# Reshaping a minibinder for a GAD-related domain protein

The target is a GAD-related domain-containing protein from Micromonospora, possibly just one domain of it. Every structure here is modeled, so read each binding effect as a prediction, not a measurement.

Target sequence: MAHDEVAELAENWGPPTHSAPVHAGRLAQFTGVVPDLLLAYWRRYGFAGFGDGLFWLCDPDVWQPAVDAWTNGLALPSEERWIAVSRSAFGDLQVWGQQTGSRLTITAQYGWVIHTDRTDSVLTDDGRNDRLYALLMCQDRRSVDLHGADKQPLFDRILALRGPVGPDTIYGFVPALGLGGALRPDRAEIVDGPVHLELLAGLSERRIVSQEDLLHMWIGK

Starting binder: MKEKEKKKKKLKKRAKELLHNFFVNFIKRKARERPPSPDPSDPDDNVEDLEDFLEDFKEDFLEKFDFSGISVGDFLDVAEDELEEALDDI

The 90-residue binder has three helices, and the first lies along the target. From this helix, Arg14 pairs with target Glu5 and Asp130, Asn21 and Asn25 hydrogen-bond to target Arg103, and Arg32 forms a salt bridge with target Asp92. Phe53 in helix 2 and Leu83 in helix 3 lean on the target's C-terminal helix.

Each step applies substitutions to the current lead, initially this design, and is judged against it. Substitutions are carried forward only when the lead changes.

## Step 1: p.Phe23Trp, p.Asn25Val, p.Arg32Glu, p.Asp49Tyr

These substitutions make the binder bind no differently in the prediction, so the lead stays. Val25 cannot reproduce the hydrogen bonds from Asn25 to target Arg103 and the Cys138 backbone. Glu32 loses the salt bridge to target Asp92 but still rests against Tyr110 and Trp112, while Tyr49 only grazes target Trp218. A new hydrogen bond from Trp23 to target Gln211 may compensate in part, though the contacts do not fully explain the tolerance.

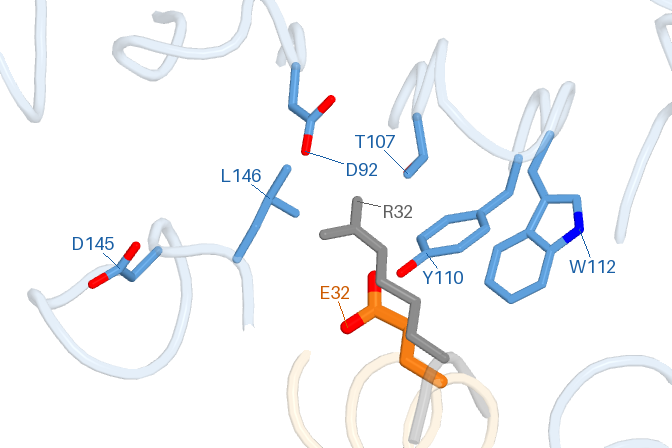
Binder p.Arg32Glu, with the old side chain gray, the new one orange, and target residues including Asp92, Tyr110 and Trp112 blue. Throughout, dashed lines are the polar contacts of just the one model drawn; the text goes by what most predictions agree on, which may be fewer bonds.

## Step 2: p.Arg14Lys, p.Arg29Glu, p.Arg32Ile, p.Glu63Ala

If we introduce this set, we see looser predicted binding. The binder adopts a different pose. Lys14 keeps its positive charge but leaves target Glu5 and Asp130 for Cys138, and Ile32 moves from target Asp92 to Leu183. Glu29 abandons target Arg142, and Ala63 makes no lasting contact. Losing salt bridges at both ends of helix 1 may let it wander.

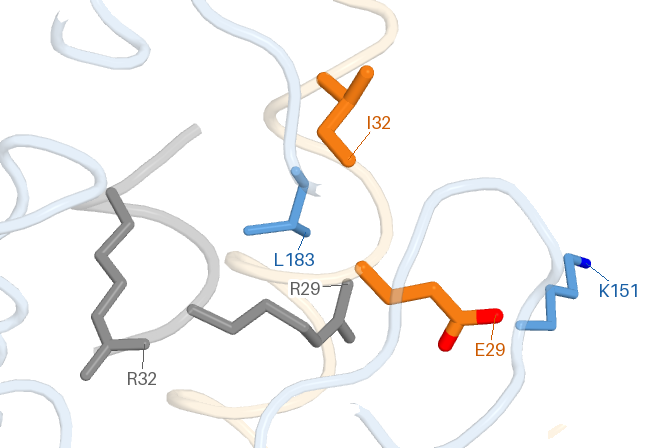
Binder p.Arg32Ile and p.Arg29Glu with target Lys151 and Leu183, the old binder overlaid on the new pose.

## Step 3: p.Arg32Pro, p.Glu33Ala, p.Arg34Lys, p.Phe53Tyr

In summary, this set is a large predicted setback. No reliable pose emerges, so the new contacts are unknown. In the lead, Arg32 pairs with target Asp92, and both Arg34 and Phe53 lie against target Trp218. Proline lacks a charge and a backbone NH, so it might both break that pairing and distort the end of helix 1.

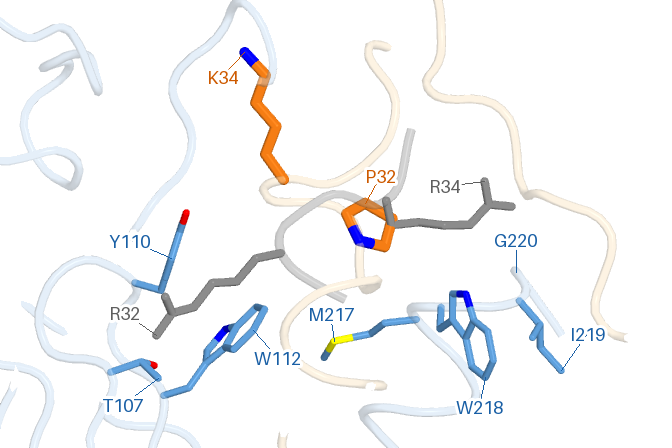
Binder p.Arg32Pro and p.Arg34Lys with target Tyr110, Trp112 and Trp218.

## Step 4: p.Phe22Val, p.Asn25Leu, p.Arg32Tyr, p.Ser37Phe

These changes are predicted to make the binder bind much worse. Tyr32 trades the salt bridge to target Asp92 for a hydrogen bond, and Phe37 reaches target Trp218. However, Leu25 has no polar group for target Arg103, and the smaller Val22 retreats from target Cys138. The pose shifts, drawing binder Asn21 off target Ala134 and Leu135, so the new contacts may cost the fit of the central helix.

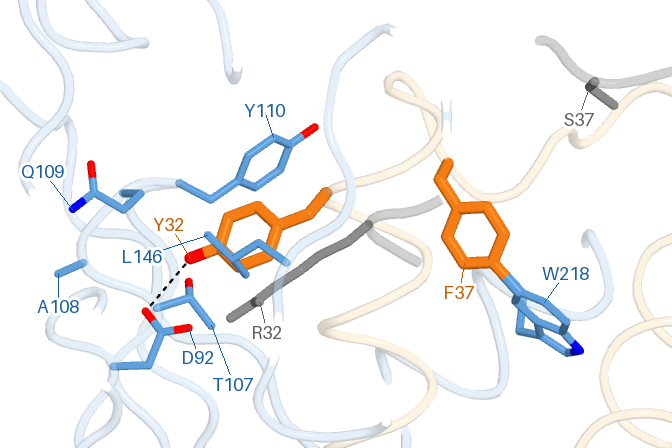
Binder p.Arg32Tyr and p.Ser37Phe with target Asp92, Tyr110 and Trp218.

## Step 5: p.Glu3Val, p.Ile27Val, p.Phe53Tyr, p.Glu63Arg

With this set in place, we expect much looser binding. Tyr53 leaves target Leu215 and Trp218, where phenylalanine sat, perhaps because its hydroxyl suits that greasy surface poorly. The shorter Val27 keeps target Leu214 but exchanges Leu215 for Trp218. Val3 removes a like-charge encounter with target Asp4, yet neither it nor Arg63 finds a stable partner.

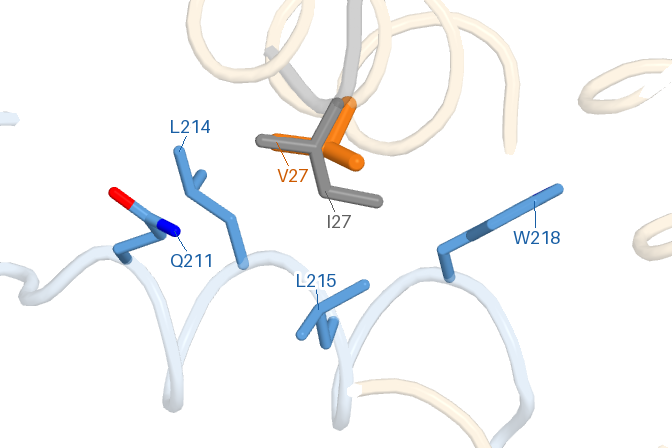
Binder p.Ile27Val with target Leu214, Leu215 and Trp218.

## Step 6: p.Glu3Met, p.Ala31Tyr, p.Glu82Asp, p.Glu85Asp

The modeled result here is a setback. Ala31 fits against target Leu214 and Met217, whereas Tyr31 meets target Tyr110 in a shifted pose. Binder Arg32 also loses target Trp112, suggesting that the ring crowds this region. Asp82, shorter than glutamate, drops the hydrogen bond to target Gln211. Met3 and Asp85 escape nearby acidic target residues but gain no contacts.

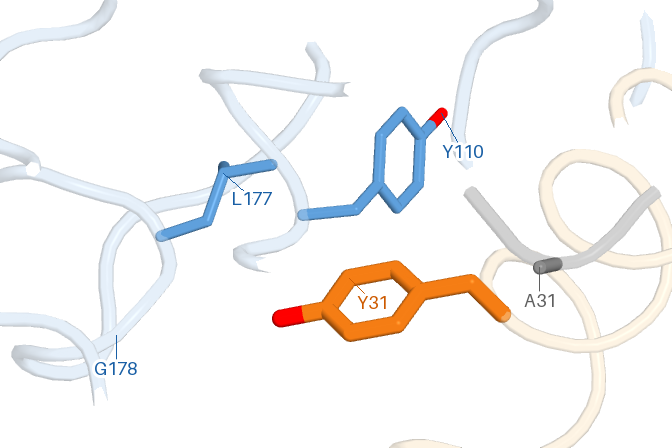
Binder p.Ala31Tyr with target Tyr110, Leu177 and Gly178, the old binder overlaid on the new pose.

## Step 7: p.Arg32Phe, p.Lys64Leu, p.Phe65Tyr, p.Glu85Asp

These substitutions make the modeled binder bind far worse. Phe32 touches target Tyr110 and Leu183 but cannot pair with Asp92. In helix 2, Leu64 gives up lysine's hydrogen bond to the target Met137 backbone and settles on Asp140. Both it and Tyr65 lose target Cys138, while Asp85 stays unengaged. Disturbing two separate patches together may explain the size of the loss.

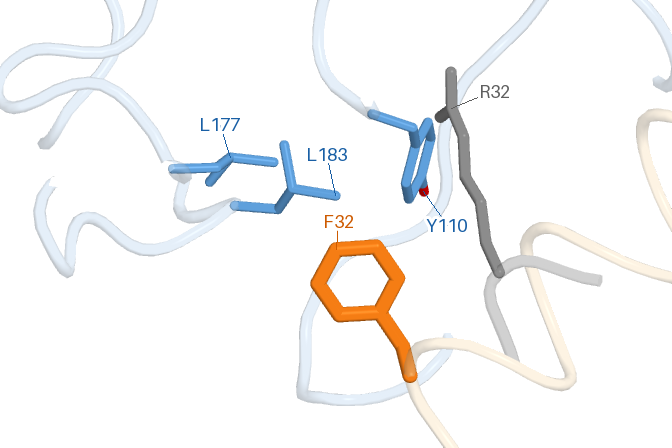
Binder p.Arg32Phe with target Tyr110, Leu177 and Leu183, the old binder overlaid on the new pose.

## Step 8: p.Leu11Arg, p.Ala31Phe, p.Leu50Phe, p.Leu83Gly

Introducing these changes gives looser predicted binding. Phe31 reaches target Trp112 and keeps Met217, but binder Arg32 loses Trp112, as it did beside Tyr31. A ring here may compete with its own neighbor. Phe50 finds target Ile219, Arg11 finds no partner, and Gly83 retains little of target Leu215. Glycine could also destabilize helix 3.

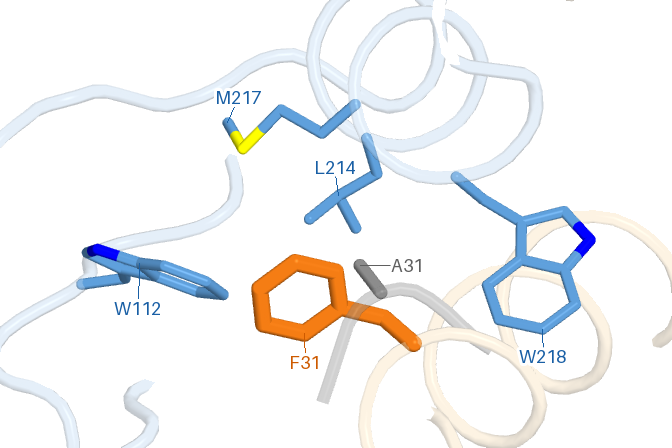
Binder p.Ala31Phe with target Trp112, Leu214 and Met217.

## Step 9: p.Lys7Arg, p.Lys64Phe, p.Leu83Gln, p.Leu87Tyr

This set amounts to a predicted improvement and becomes the current lead. Phe64 forfeits the hydrogen bond to target Met137 but keeps Cys138, whose fairly nonpolar side chain may suit a ring. Arg7 swaps a salt bridge with target Glu8 for a hydrogen bond to target His3. Gln83 leaves target Leu215, and Tyr87 makes no persistent contact.

The pose shifts, bringing binder Ala31 against target Trp112 and binder Glu59 into a salt bridge with target Arg142. The gain may come from this reseating, and no single substitution can be credited.

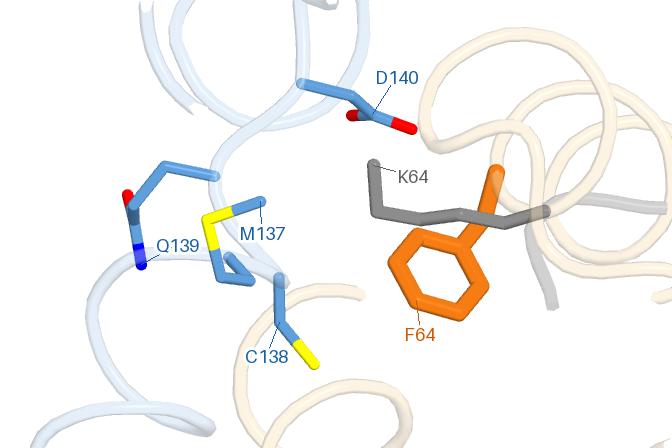
Binder p.Lys64Phe with target Met137, Cys138 and Asp140.

## Step 10: p.Arg14Lys, p.Ile27Val, p.Arg32Glu, p.Glu59Asp

These substitutions are expected to make the binder bind far worse than the new lead, and its pose becomes uncertain. They alter residues that paired with target Glu5, Asp130, Asp92 and Arg142, and trim the side chain on target Leu214. Glu32 was tolerated in step 1, so its charge reversal alone is an incomplete explanation. Weakening several attachments at once is more plausible.

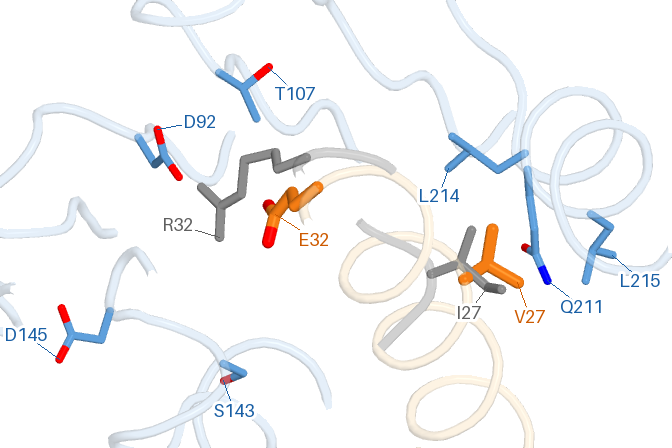
Binder p.Arg32Glu and p.Ile27Val with target Asp92 and Leu214, the variant overlaid on the lead's pose.

## Step 11: p.Leu18Tyr, p.Arg32His, p.Arg34Phe, p.Phe53Gly

If we make these changes, the model shows much looser binding. The pose shifts, and Tyr18 adds target Tyr133 to its contacts. His32, shorter than arginine and usually neutral, hydrogen-bonds to target Thr107 instead of pairing with Asp92. Gly53 removes a ring from target Trp218, and Phe34 only brushes that tryptophan, probably leaving it poorly covered.

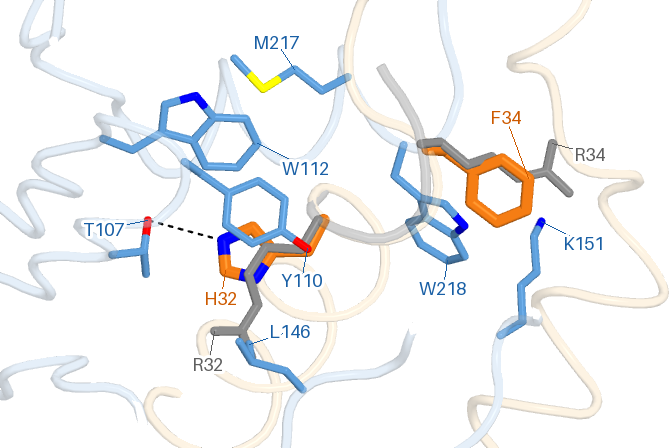
Binder p.Arg32His and p.Arg34Phe with target Thr107, Trp112 and Trp218.

## Step 12: p.Arg7Tyr, p.Arg14Lys, p.Glu17Phe, p.Arg32Ile

The computed verdict is a large setback, with no dependable placement on the target. In the lead, Arg7 hydrogen-bonds to target His3, Arg14 pairs with target Glu5 and Asp130, Glu17 with target Arg118 and Arg131, and Arg32 with target Asp92. Only Lys14 retains a charge, so helix 1 probably loses much of the charge pattern that positions it.

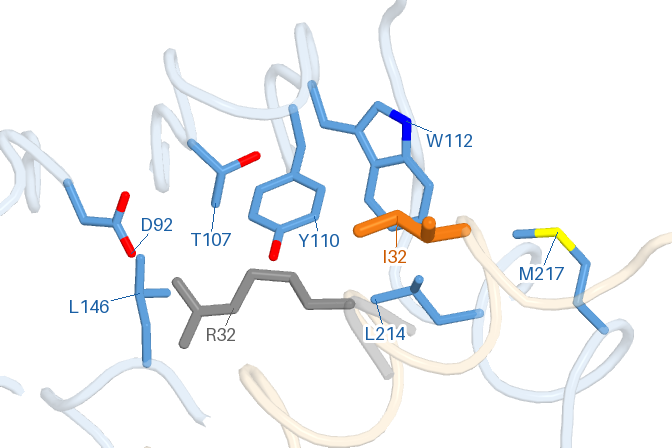
Binder p.Arg32Ile with target Asp92, Tyr110 and Trp112, the variant overlaid on the lead's pose.

## Step 13: p.Ile27Leu, p.Pro36Lys, p.Asn46Lys, p.Val72Leu

These substitutions are predicted to make the binder bind better, and all carry forward into the current lead. Ile27 touched target Leu214, whereas Leu27 spans both Leu214 and Leu215. Leucine branches farther from the backbone and favors helices, which may improve the fit. Lys36, Lys46 and Leu72 have no sustained target contacts but could act through the fold or overall charge, so the credit remains shared.

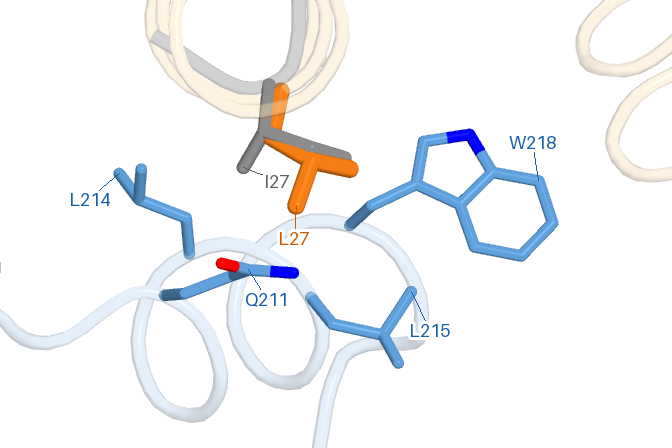
Binder p.Ile27Leu with target Leu214, Leu215 and Trp218.

## Step 14: p.Leu18Tyr, p.Lys28Tyr, p.Asp49Gly, p.Phe64Leu

Adding this set yields looser computed binding. Tyr28 spreads beyond lysine's contacts with target Thr107 and Ile114 and hydrogen-bonds to Asp92. Binder Arg32 loses its salt bridge to that aspartate, suggesting competition for one partner. Tyr18 moves from target Ala134 to Met137 and Cys138. Leu64 keeps target Cys138 and adds Asp140, while Gly49 may loosen helix 2.

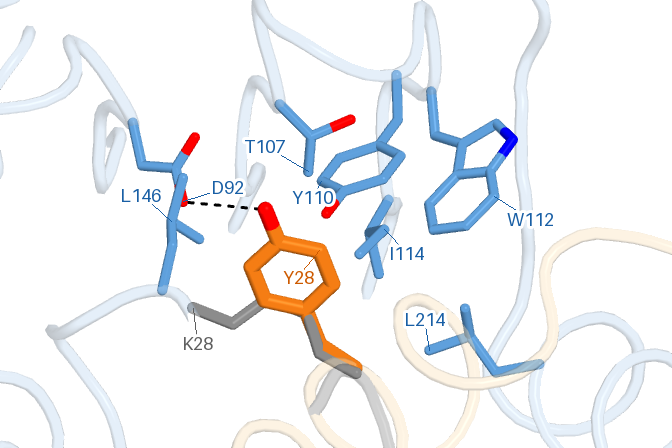
Binder p.Lys28Tyr with target Asp92, Thr107, Trp112 and Ile114.

## Step 15: p.Leu18Tyr, p.Val24Glu, p.Arg34Tyr, p.Phe53Val

Overall, this set is a large predicted setback. Glu24 reaches farther than valine, gaining a salt bridge to target Arg103 and a hydrogen bond to Thr116. Meanwhile, binder Asn25 loses Arg103 and, with bulky Tyr18 nearby, binder Asn21 loses target Ala134. Tyr34 drops arginine's hydrogen bond to the target Trp218 backbone, and Val53 offers that residue less surface. The new salt bridge apparently cannot repay these losses.

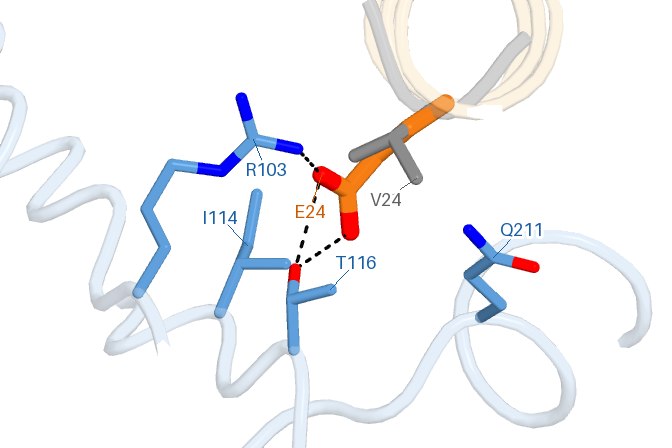
Binder p.Val24Glu with target Arg103, Thr116 and Gln211.

## Step 16: p.Phe23Leu, p.Asn25Asp, p.Glu59Gly, p.Phe67His

These changes are predicted to make the binder bind far worse. Asp25 pairs with target Arg103 but, lacking an amide donor, loses the bond to the Cys138 backbone. His67 largely withdraws from target Asn12, Trp13, Asp140 and Arg141, against which Phe67 nestled. Binder Lys10 and Lys13 also lose their salt bridges, so the disturbance seems to spread. Leu23 and Gly59 remain peripheral, like the residues they replace.

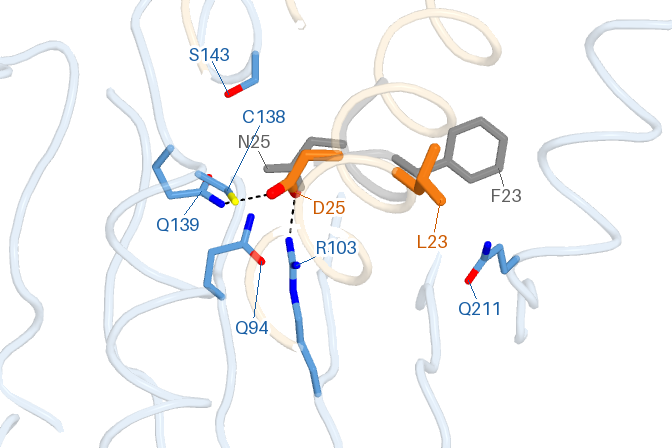
Binder p.Asn25Asp and p.Phe23Leu with target Arg103, Cys138, Gln139 and Gln211.

## The final design

The best design combines the substitutions of steps 9 and 13. It has a confidently modeled interface and is predicted to bind far better than the starting binder.

Final binder: MKEKEKRKKKLKKRAKELLHNFFVNFLKRKARERPKSPDPSDPDDKVEDLEDFLEDFKEDFLEFFDFSGISLGDFLDVAEDEQEEAYDDI

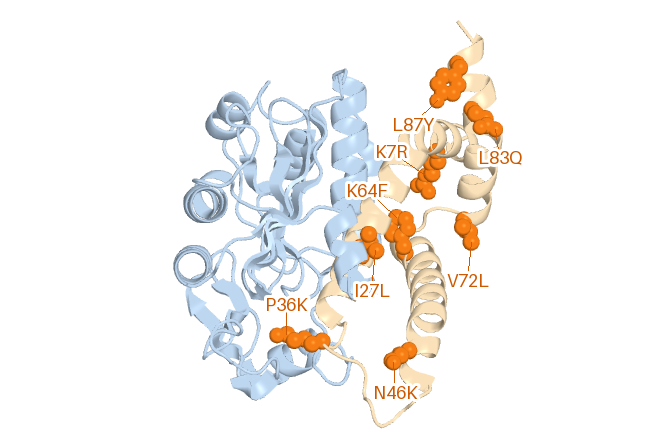
The final complex, with the target pale blue, the binder pale orange, and side chains that differ from the start as orange spheres.

## What this target wants

Because substitutions always came in groups, these preferences are inferences. The predictions favor a first helix with matched charges: Lys10, Lys13 and Arg14 facing target Glu5 and Asp130, Glu17 facing target Arg118 and Arg131, and Arg32 facing target Asp92. Between them, the amides of Asn21 and Asn25 suit target Arg103, although one variant tolerates replacing both Asn25 and Arg32.

They also favor well-sized nonpolar side chains: Leu18 on target Ala134, Leu27 on target Leu214 and Leu215, and a small Ala31 beside target Trp112 and Met217. Arg34 and Phe53 hold target Trp218. Elsewhere in helix 2, Asp60 pairs with target Arg142, Phe64 covers target Cys138, and Phe67 lies by target Trp13.

The models argue against rings at binder positions 18 and 31, valine at 27, replacing Arg14, Arg34 or Phe53, and glycine or proline within the helices. They also warn against a new polar contact that takes a partner from an existing one, as Tyr28 and Glu24 appear to do.